The binder covered a surface of a Ras-like GTPase superfamily protein from Hexamita inflata where helices and neighboring loops presented aromatic and aliphatic side chains, bordered by glutamines. No assay was performed: the structures and all effects on binding were computed.

Target sequence, possibly one domain of the protein: MKDVKQYKGVEGHKTFKVTIIGLPKSGKSTLLYQFAKLSDPFTRQPGYFETLRDERPVTLQTSGGAVNCLFIDNNINDYANARPDQWQRIIADTDCLICMCECNAASVQQAQYLIQIFRQYQNCLTLLVANKSDDYDPDQIKQGQLDGYASQVGAVGLMISAVQGLNFDHLQFIIADLLMNPRQKYGNIQAVQSMPKRAQPNRPKNLVPGGAMGGCCM

Starting 65-residue minibinder: MKKKDEDDKEVNELLEKAIKIVQKPPDDIDEDELEELIKELKKMSEFSKIIVFLIRAIIAKKLQS

This is the structural model for those sequences.
């Protein structure tokens, strides 16, 4: 049966590239599956092999409007065999980087390195997304600790559970908000981390003068 | 200290070295040092493959400019 409509972007609107990279066991494919279900509820969860070269158009619905995104999932097999022209195309012109890790300090530190290295390729909006495991982990960090680690690398930190959908709506909101209000939010990630979007002071009118668009400091 | 923790330390040391190398201007990058780093990263883990991928993309971009 094929009465579920395929994703269609909002005509005349830019499609933002959202690149997801992640540490092993970080839940990257599960998160992409959750995003895919927004457009096609009959989407099957892909097996490990089925996520190769997967590009998923997704329209994020927010109180501020619809935001067209293209989510890029590049699993480990693509990384190992990518030619120079392929990996340039996979990560070039990224509007938002999502770096996924587990909810422990060691995994978060490795994600911080990944973000720092990625920024030598391109500065962009960056989220550090720590995915909760179903397994007990006595070294599991809390959101406040994650906020501190993320701010060290100029990223917005958010703990989620991709399997349970915990904080999935909040993640969608943050991605959309940062993409639509880049200069006000990028210039001081702390303002986003310390307040919900609804209660943020100094909401920008349209654009923020000054600062670097689409980049974080080195 | 567990074996996993010791492996994480070793990986983290290589990642710090990687950051320092890729921050250099293209003329200042020692190709022998870079090749040795990539060789060591490839031995470590699946995570290291992502890093090798990024290093190659960064270097290619620097050479195009």
């Amino acid at each position: 049966m094929k009465d579920v409509k395929q994703y269609k972007g909002v005509e005349g609107h830019k499609t933002f590239k959202v690149t997801i990279i992640g540490l092993p066991k970080s839940g990257k494919s599960t998160l992409l599956y959750q995003f895919a279900k927004l457009s096609d509820p009959f989407t099957r969860q892909p097996g490990y092999f089925e996520t190769l070269r997967d590009e998923r158009p997704v329209t994020l619905q927010t109180s501020g409007g619809a935001v067209n995104c293209l989510f890029i999932d590049n699993n480990i097999n693509d990384y190992a065999n990518a030619r120079p022209d392929q990996w340039q195309r996979i990560i070039a012109d990224t509007d938002c980087l999502i770096c996924m890790c587990e909810c422990n300090a060691a995994s978060v530190q490795q994600a911080q390195y990944l973000i720092q290295i990625f920024r030598q390729y391109q500065n962009c909006l960056t989220l550090l997304v720590a995915n909760k495991s179903d397994d007990y982990d006595p070294d599991q960090i809390k959101q406040g600790q994650l906020d501190g680690y993320a701010s060290q690398v100029g990223a917005v930190g958010l703990m989620i559970s991709a399997v349970q959908g915990l904080n999935f709506d909040h993640l969608q909101f943050i991605i959309a908000d940062l993409l639509m209000n880049p200069r006000q939010k990028y210039g001081n990630i702390q303002a986003v981390q310390s307040m919900p979007k609804r209660a943020q002071p100094n909401r920008p009118k349209n654009l923020v003068p000054g600062g670097a668009m689409g980049g974080c400091c080195m | 200290m567990k074996k996993k923790d010791e492996d994480d330390k070793e990986v983290n040391e290589l990642l710090e070295k990687a950051i320092k190398i890729v921050q250099k201007p293209p003329d200042d990058i020692d190709e022998d040092e870079l090749e040795e780093l990539i060789k060591e990263l490839k031995k470590m883990s699946e995570f290291s493959k992502i890093i090798v991928f990024l290093i190659r993309a960064i270097i290619a971009k620097k050479l195009q400019s």

The binder's helix 1 lay along target residues Q109 to Q120, while its helix 3 ran from the target's P24 loop toward W87 and Y121. Each candidate was made from the current lead, initially this starting design, and compared with it. Edits always refer to binder residues.

With I55→T, predicted binding deteriorated sharply, and the starting design remained the lead. Neither side chain at this helix 3 position touched the target consistently, although binder A57 lost contact with target Y121. The contacts explained little; a polar threonine may have disturbed the binder's own packing.

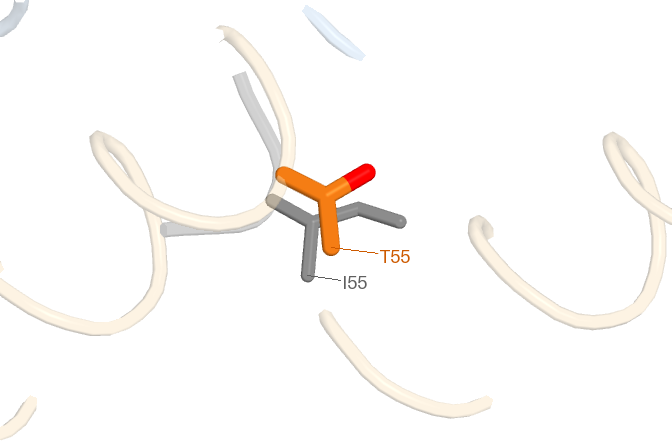
Close-up of I55→T, with the old side chain gray and the new one orange; target residues, blue in close-ups, are too distant to be drawn here. In every panel, a dashed line is a polar contact in that particular model; a bond that most other predictions lack is treated as absent in the text.

V22→I, in helix 1, was predicted to help binding and was carried forward. Valine had touched target Q120, whereas isoleucine also reached I117. The extra carbon probably extended the hydrophobic contact, apparently outweighing the loss of a hydrogen bond between binder D8 and target Q110.

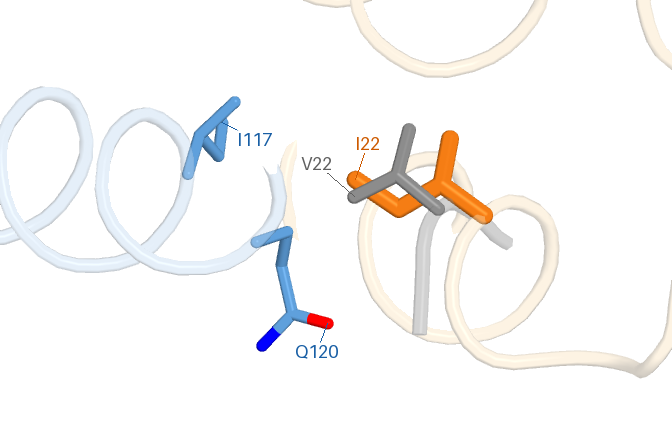
V22→I with target I117 and Q120.

In the F47→N candidate, the modelled association was much weaker than in the current lead, and the edit was dropped. The helix 3 phenylalanine had rested against target L23, P24 and Q110, but asparagine only grazed P24. A small polar amide was presumably a poor cover for this largely nonpolar patch.

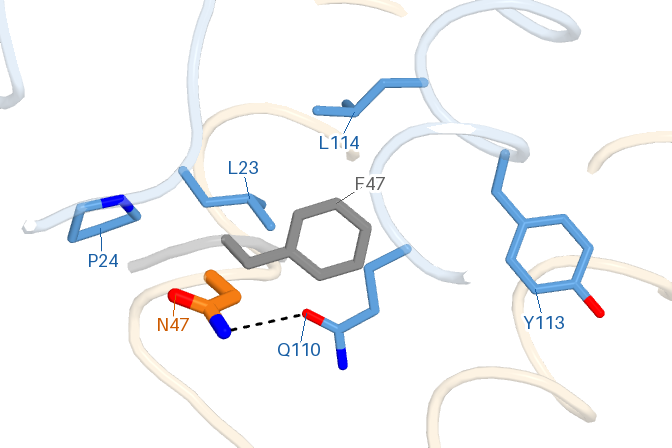
F47→N with target L23, P24, Q110, Y113 and L114.

Relative to the current lead, V11→L/A57→R seemed to favor complex formation in the model, and both edits were kept. In helix 1, leucine brushed target Q110, where valine had made no lasting contact. In helix 3, arginine met target W87 and Y121, as alanine had. Its long, flat-ended side chain can lie against aromatic rings, but neither edit could be credited separately.

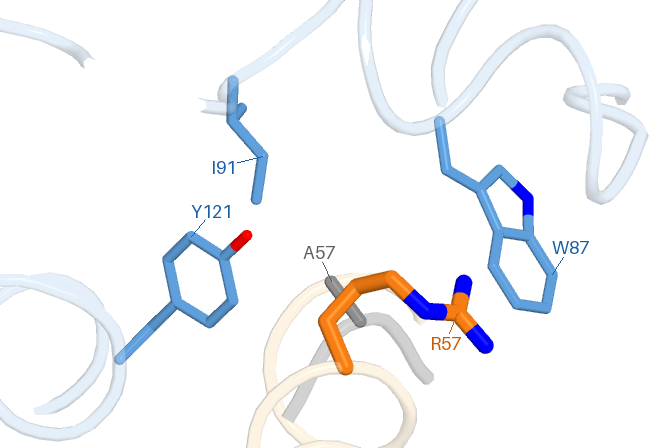
A57→R with target W87, I91 and Y121.

Edited by I19→W, the binder was expected to bind less strongly, so the lead stood. Tryptophan retained this helix 1 position's contacts with target Y113, Q116 and I117 and added Q120. However, hydrogen bonds from binder E16 to target Y113 and from binder K61 to the target's Y121 backbone disappeared. The bulky ring may have disturbed the fit of both helices.

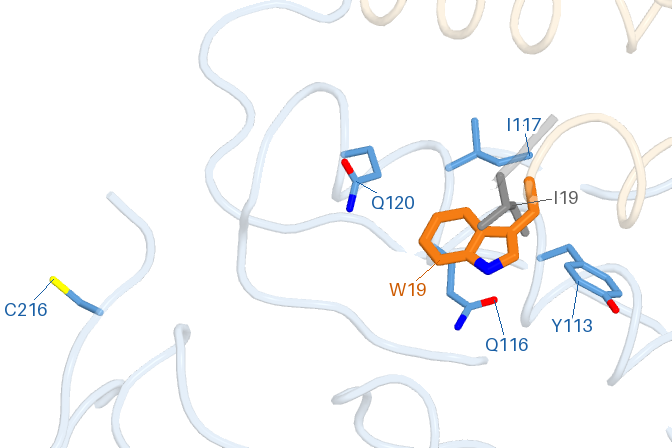
I19→W with target Y113, Q116, I117 and Q120.

With I50→W/K61→F, both in helix 3, computed binding fell steeply, and neither edit was kept. Position 50 exchanged target I76 for I21 while holding Y79. Phenylalanine at 61 still touched target Y121 but could not donate lysine's hydrogen bond to its backbone. Crowding at 50, the missing bond or both could have been responsible.

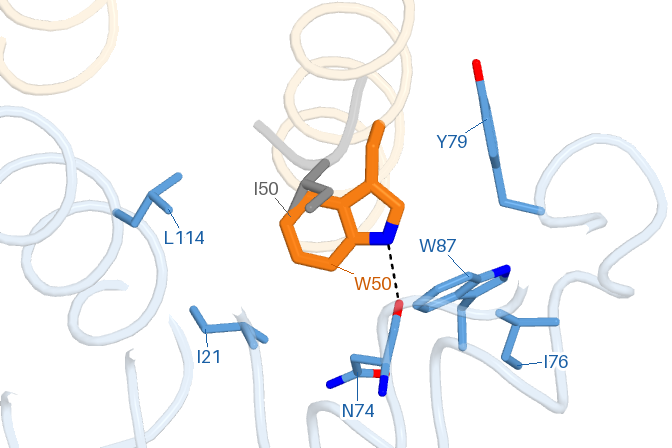
I50→W with target I21, I76, Y79 and W87.

I22→M/F53→Q was predicted to hinder binding and was set aside. Methionine kept target I117 but lost Q120. In helix 3, F53 had contacted target Y79, A82, W87, I90 and I91, whereas glutamine touched only W87, forming a hydrogen bond with it. Both positions lost packing, so the cause remained ambiguous.

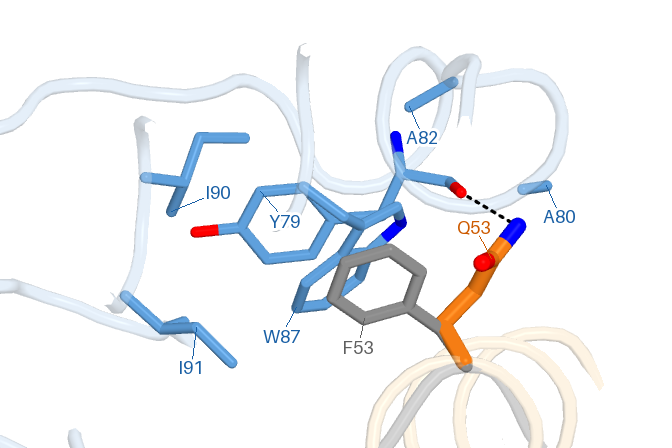
F53→Q with target Y79, A82, W87, I90 and I91.

In the F53→G/I58→V candidate, the predicted interaction was stronger, and this became the current lead. Glycine gave up the ring's broad contacts and scarcely reached target W87, while valine, further along helix 3, preserved those with I117, Q120 and Y121. Binder I50 gained target W87, and binder K49 gained A80. Smaller side chains may have let the helix settle differently. Although neither edit was isolated, F53 was evidently dispensable in this combination.

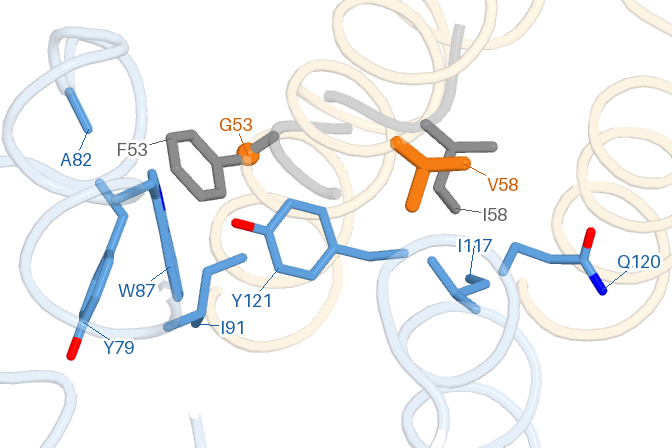
F53→G/I58→V with target Y79, A82, W87, I91, I117, Q120 and Y121.

K49→M appeared to favor the modelled complex and was carried forward. Both side chains at this helix 3 position lay against target Y79 and A80, and binder E46 now touched Y79 as well. Methionine offers similar reach without a charge, which probably suited the aromatic ring and methyl group beside it.

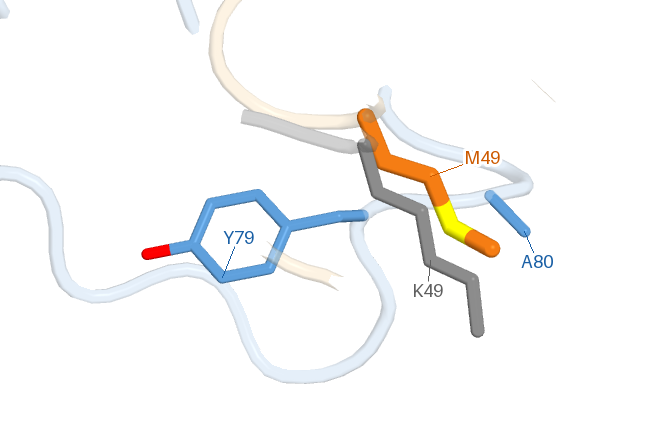
K49→M with target Y79 and A80.

Carrying I22→T/K61→I, the binder was expected to bind far less strongly, and the lead was unchanged. Threonine formed a hydrogen bond to target Q120 but lost I117. Isoleucine touched target Q88 and Y121 without the backbone hydrogen bond. The binder also shifted, and its E46 and F47 lost target P24. Both candidates that replaced K61 had fared badly, suggesting that its bond mattered, though each included another edit.

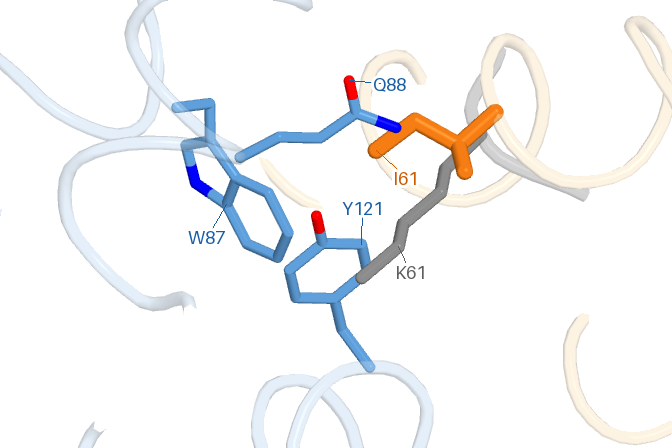
K61→I with target W87, Q88 and Y121, the old binder laid onto the new pose.

With I22→M alone, predicted binding declined, and isoleucine was retained. Methionine again touched target I117 without Q120, and binder Q23 also lost Q120. Of the residues tried at 22, only isoleucine packed against both I117 and Q120, suggesting that shape mattered as well as hydrophobicity.

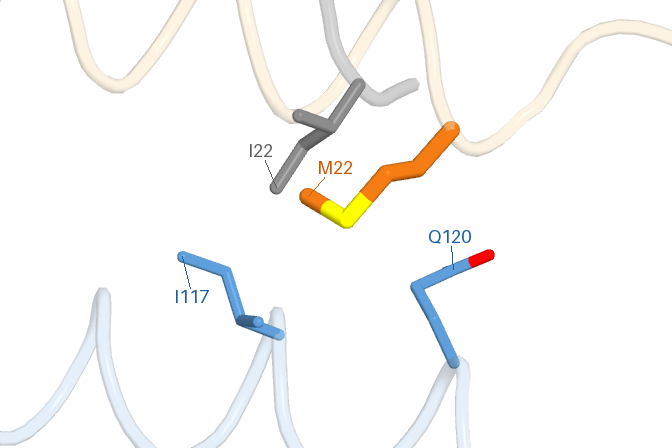
I22→M with target I117 and Q120.

I50→A/R57→A hindered binding in the model and was not adopted. Position 50 lost target Y79 and W87, touching I76 instead. In the current lead, R57 had spanned target P84, W87, Q88, I91 and Y121; alanine kept only P84 and Y121. Both truncations withdrew contact from W87, a plausible cost that could not be divided between them.

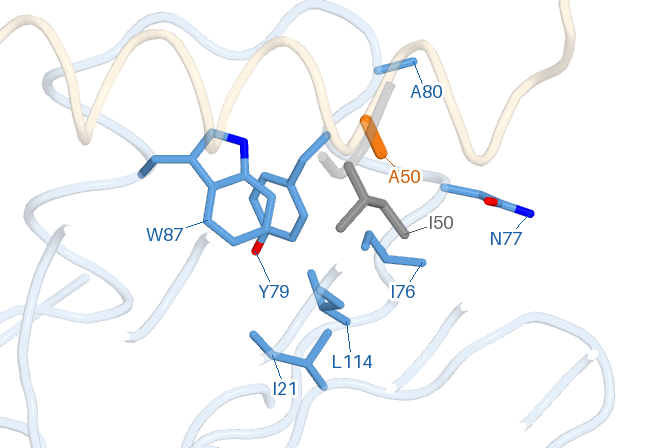
I50→A with target I76, Y79 and W87.

In the N12→L candidate, computed binding was weaker, so asparagine stayed. Leucine rested against target Q109, Q110 and Y113 but could not reproduce the hydrogen bond to Q109, and binder E16 lost its bond to target Y113. This polar edge beside helix 1 seemed better served by hydrogen bonding than by added nonpolar surface.

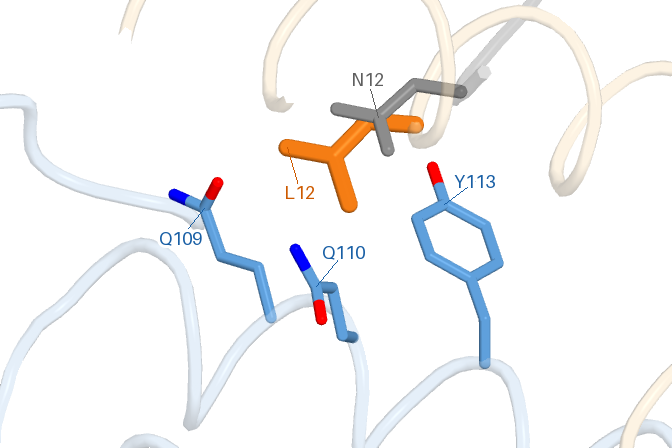
N12→L with target Q109, Q110 and Y113.

Q23→M/R57→L was predicted to disfavor complex formation relative to the current lead, and both edits were dropped. Methionine preserved glutamine's contact with target Q120. Leucine held target W87, I91 and Y121 but lost P84 and Q88. The result was consistent with a benefit from arginine's reach, although an effect at 23 could not be excluded.

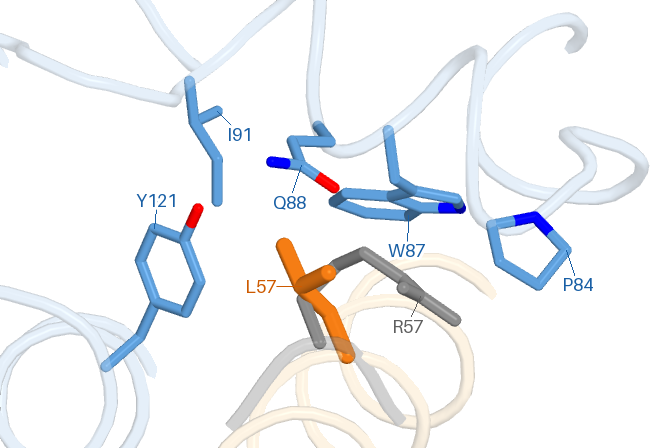
R57→L with target P84, W87, Q88, I91 and Y121.

With F47→E, the binder was expected to bind much less strongly, and the edit was discarded. Of target L23, P24, Q110 and L114, glutamate kept only P24. Like asparagine, it probably failed to replace the ring's nonpolar surface, and it also brought a charge to the patch.

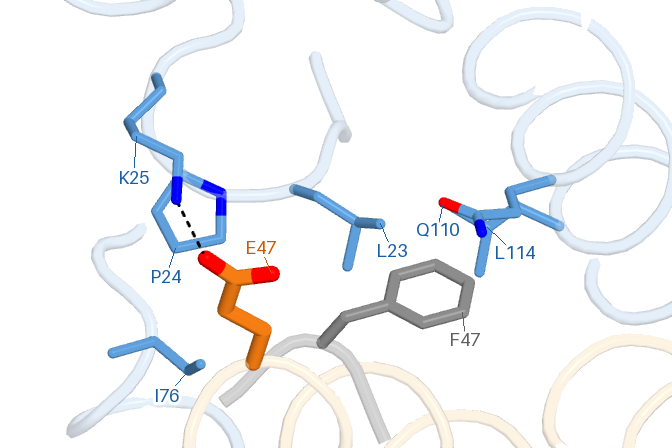
F47→E with target L23, P24, Q110 and L114.

With K24→M/F47→E, predicted binding deteriorated markedly, leaving the lead in place. Binder position 24, in a loop, made no persistent target contact as either lysine or methionine. Glutamate again touched only target P24. Since F47→E alone had caused a large decline, it was the likely cause here.

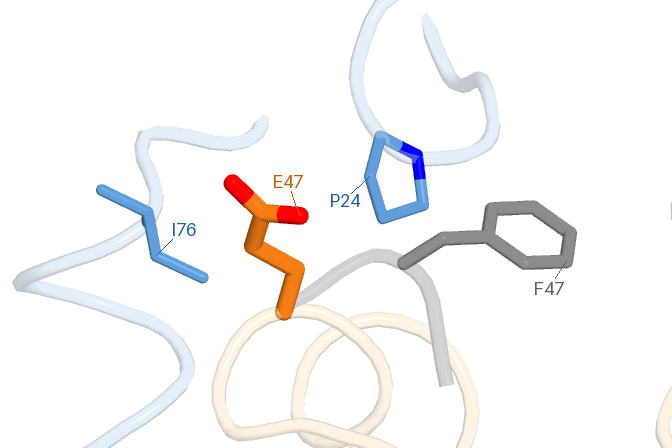
F47→E with target P24 and I76, the old binder laid onto the new pose.

The best design overall combined V11→L/V22→I/K49→M/F53→G/A57→R/I58→V. It was predicted to bind far better than the starting design, with a confidently modelled interface.

Final sequence: MKKKDEDDKELNELLEKAIKIIQKPPDDIDEDELEELIKELKKMSEFSMIIVGLIRRVIAKKLQS

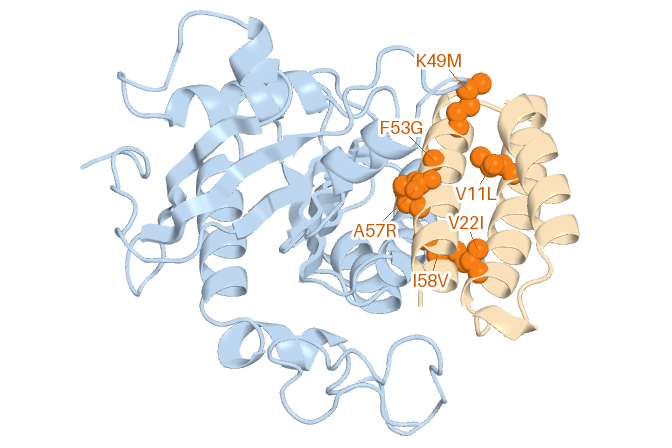
The whole final complex, with the target pale blue, the binder pale orange and side chains that differ from the start as orange spheres.

For this target, the predictions favored a fitted hydrophobic center with polar edges. The clearest preference was for an aromatic ring at binder position 47, covering target L23, P24 and L114. Medium-sized nonpolar side chains were favored at 19 and 22, against target I117, and at 49, against Y79 and A80. Binder L15, I50, I51, L54 and V58 completed the nonpolar surface, though none was varied alone. At the edges, the predictions favored N12 bonding to target Q109, alongside the untested E16 bond to Y113. Paired edits tentatively supported a long arginine at 57 across target W87 and Y121, a hydrogen-bond donor at 61 for the Y121 backbone, and small residues at 53 and 58.

The predictions argued against asparagine or glutamate at 47, threonine at 55, methionine at 22, leucine at 12, and tryptophan at 19 and possibly 50. Added contacts were not sufficient in themselves, particularly when hydrogen bonds at the edges were lost.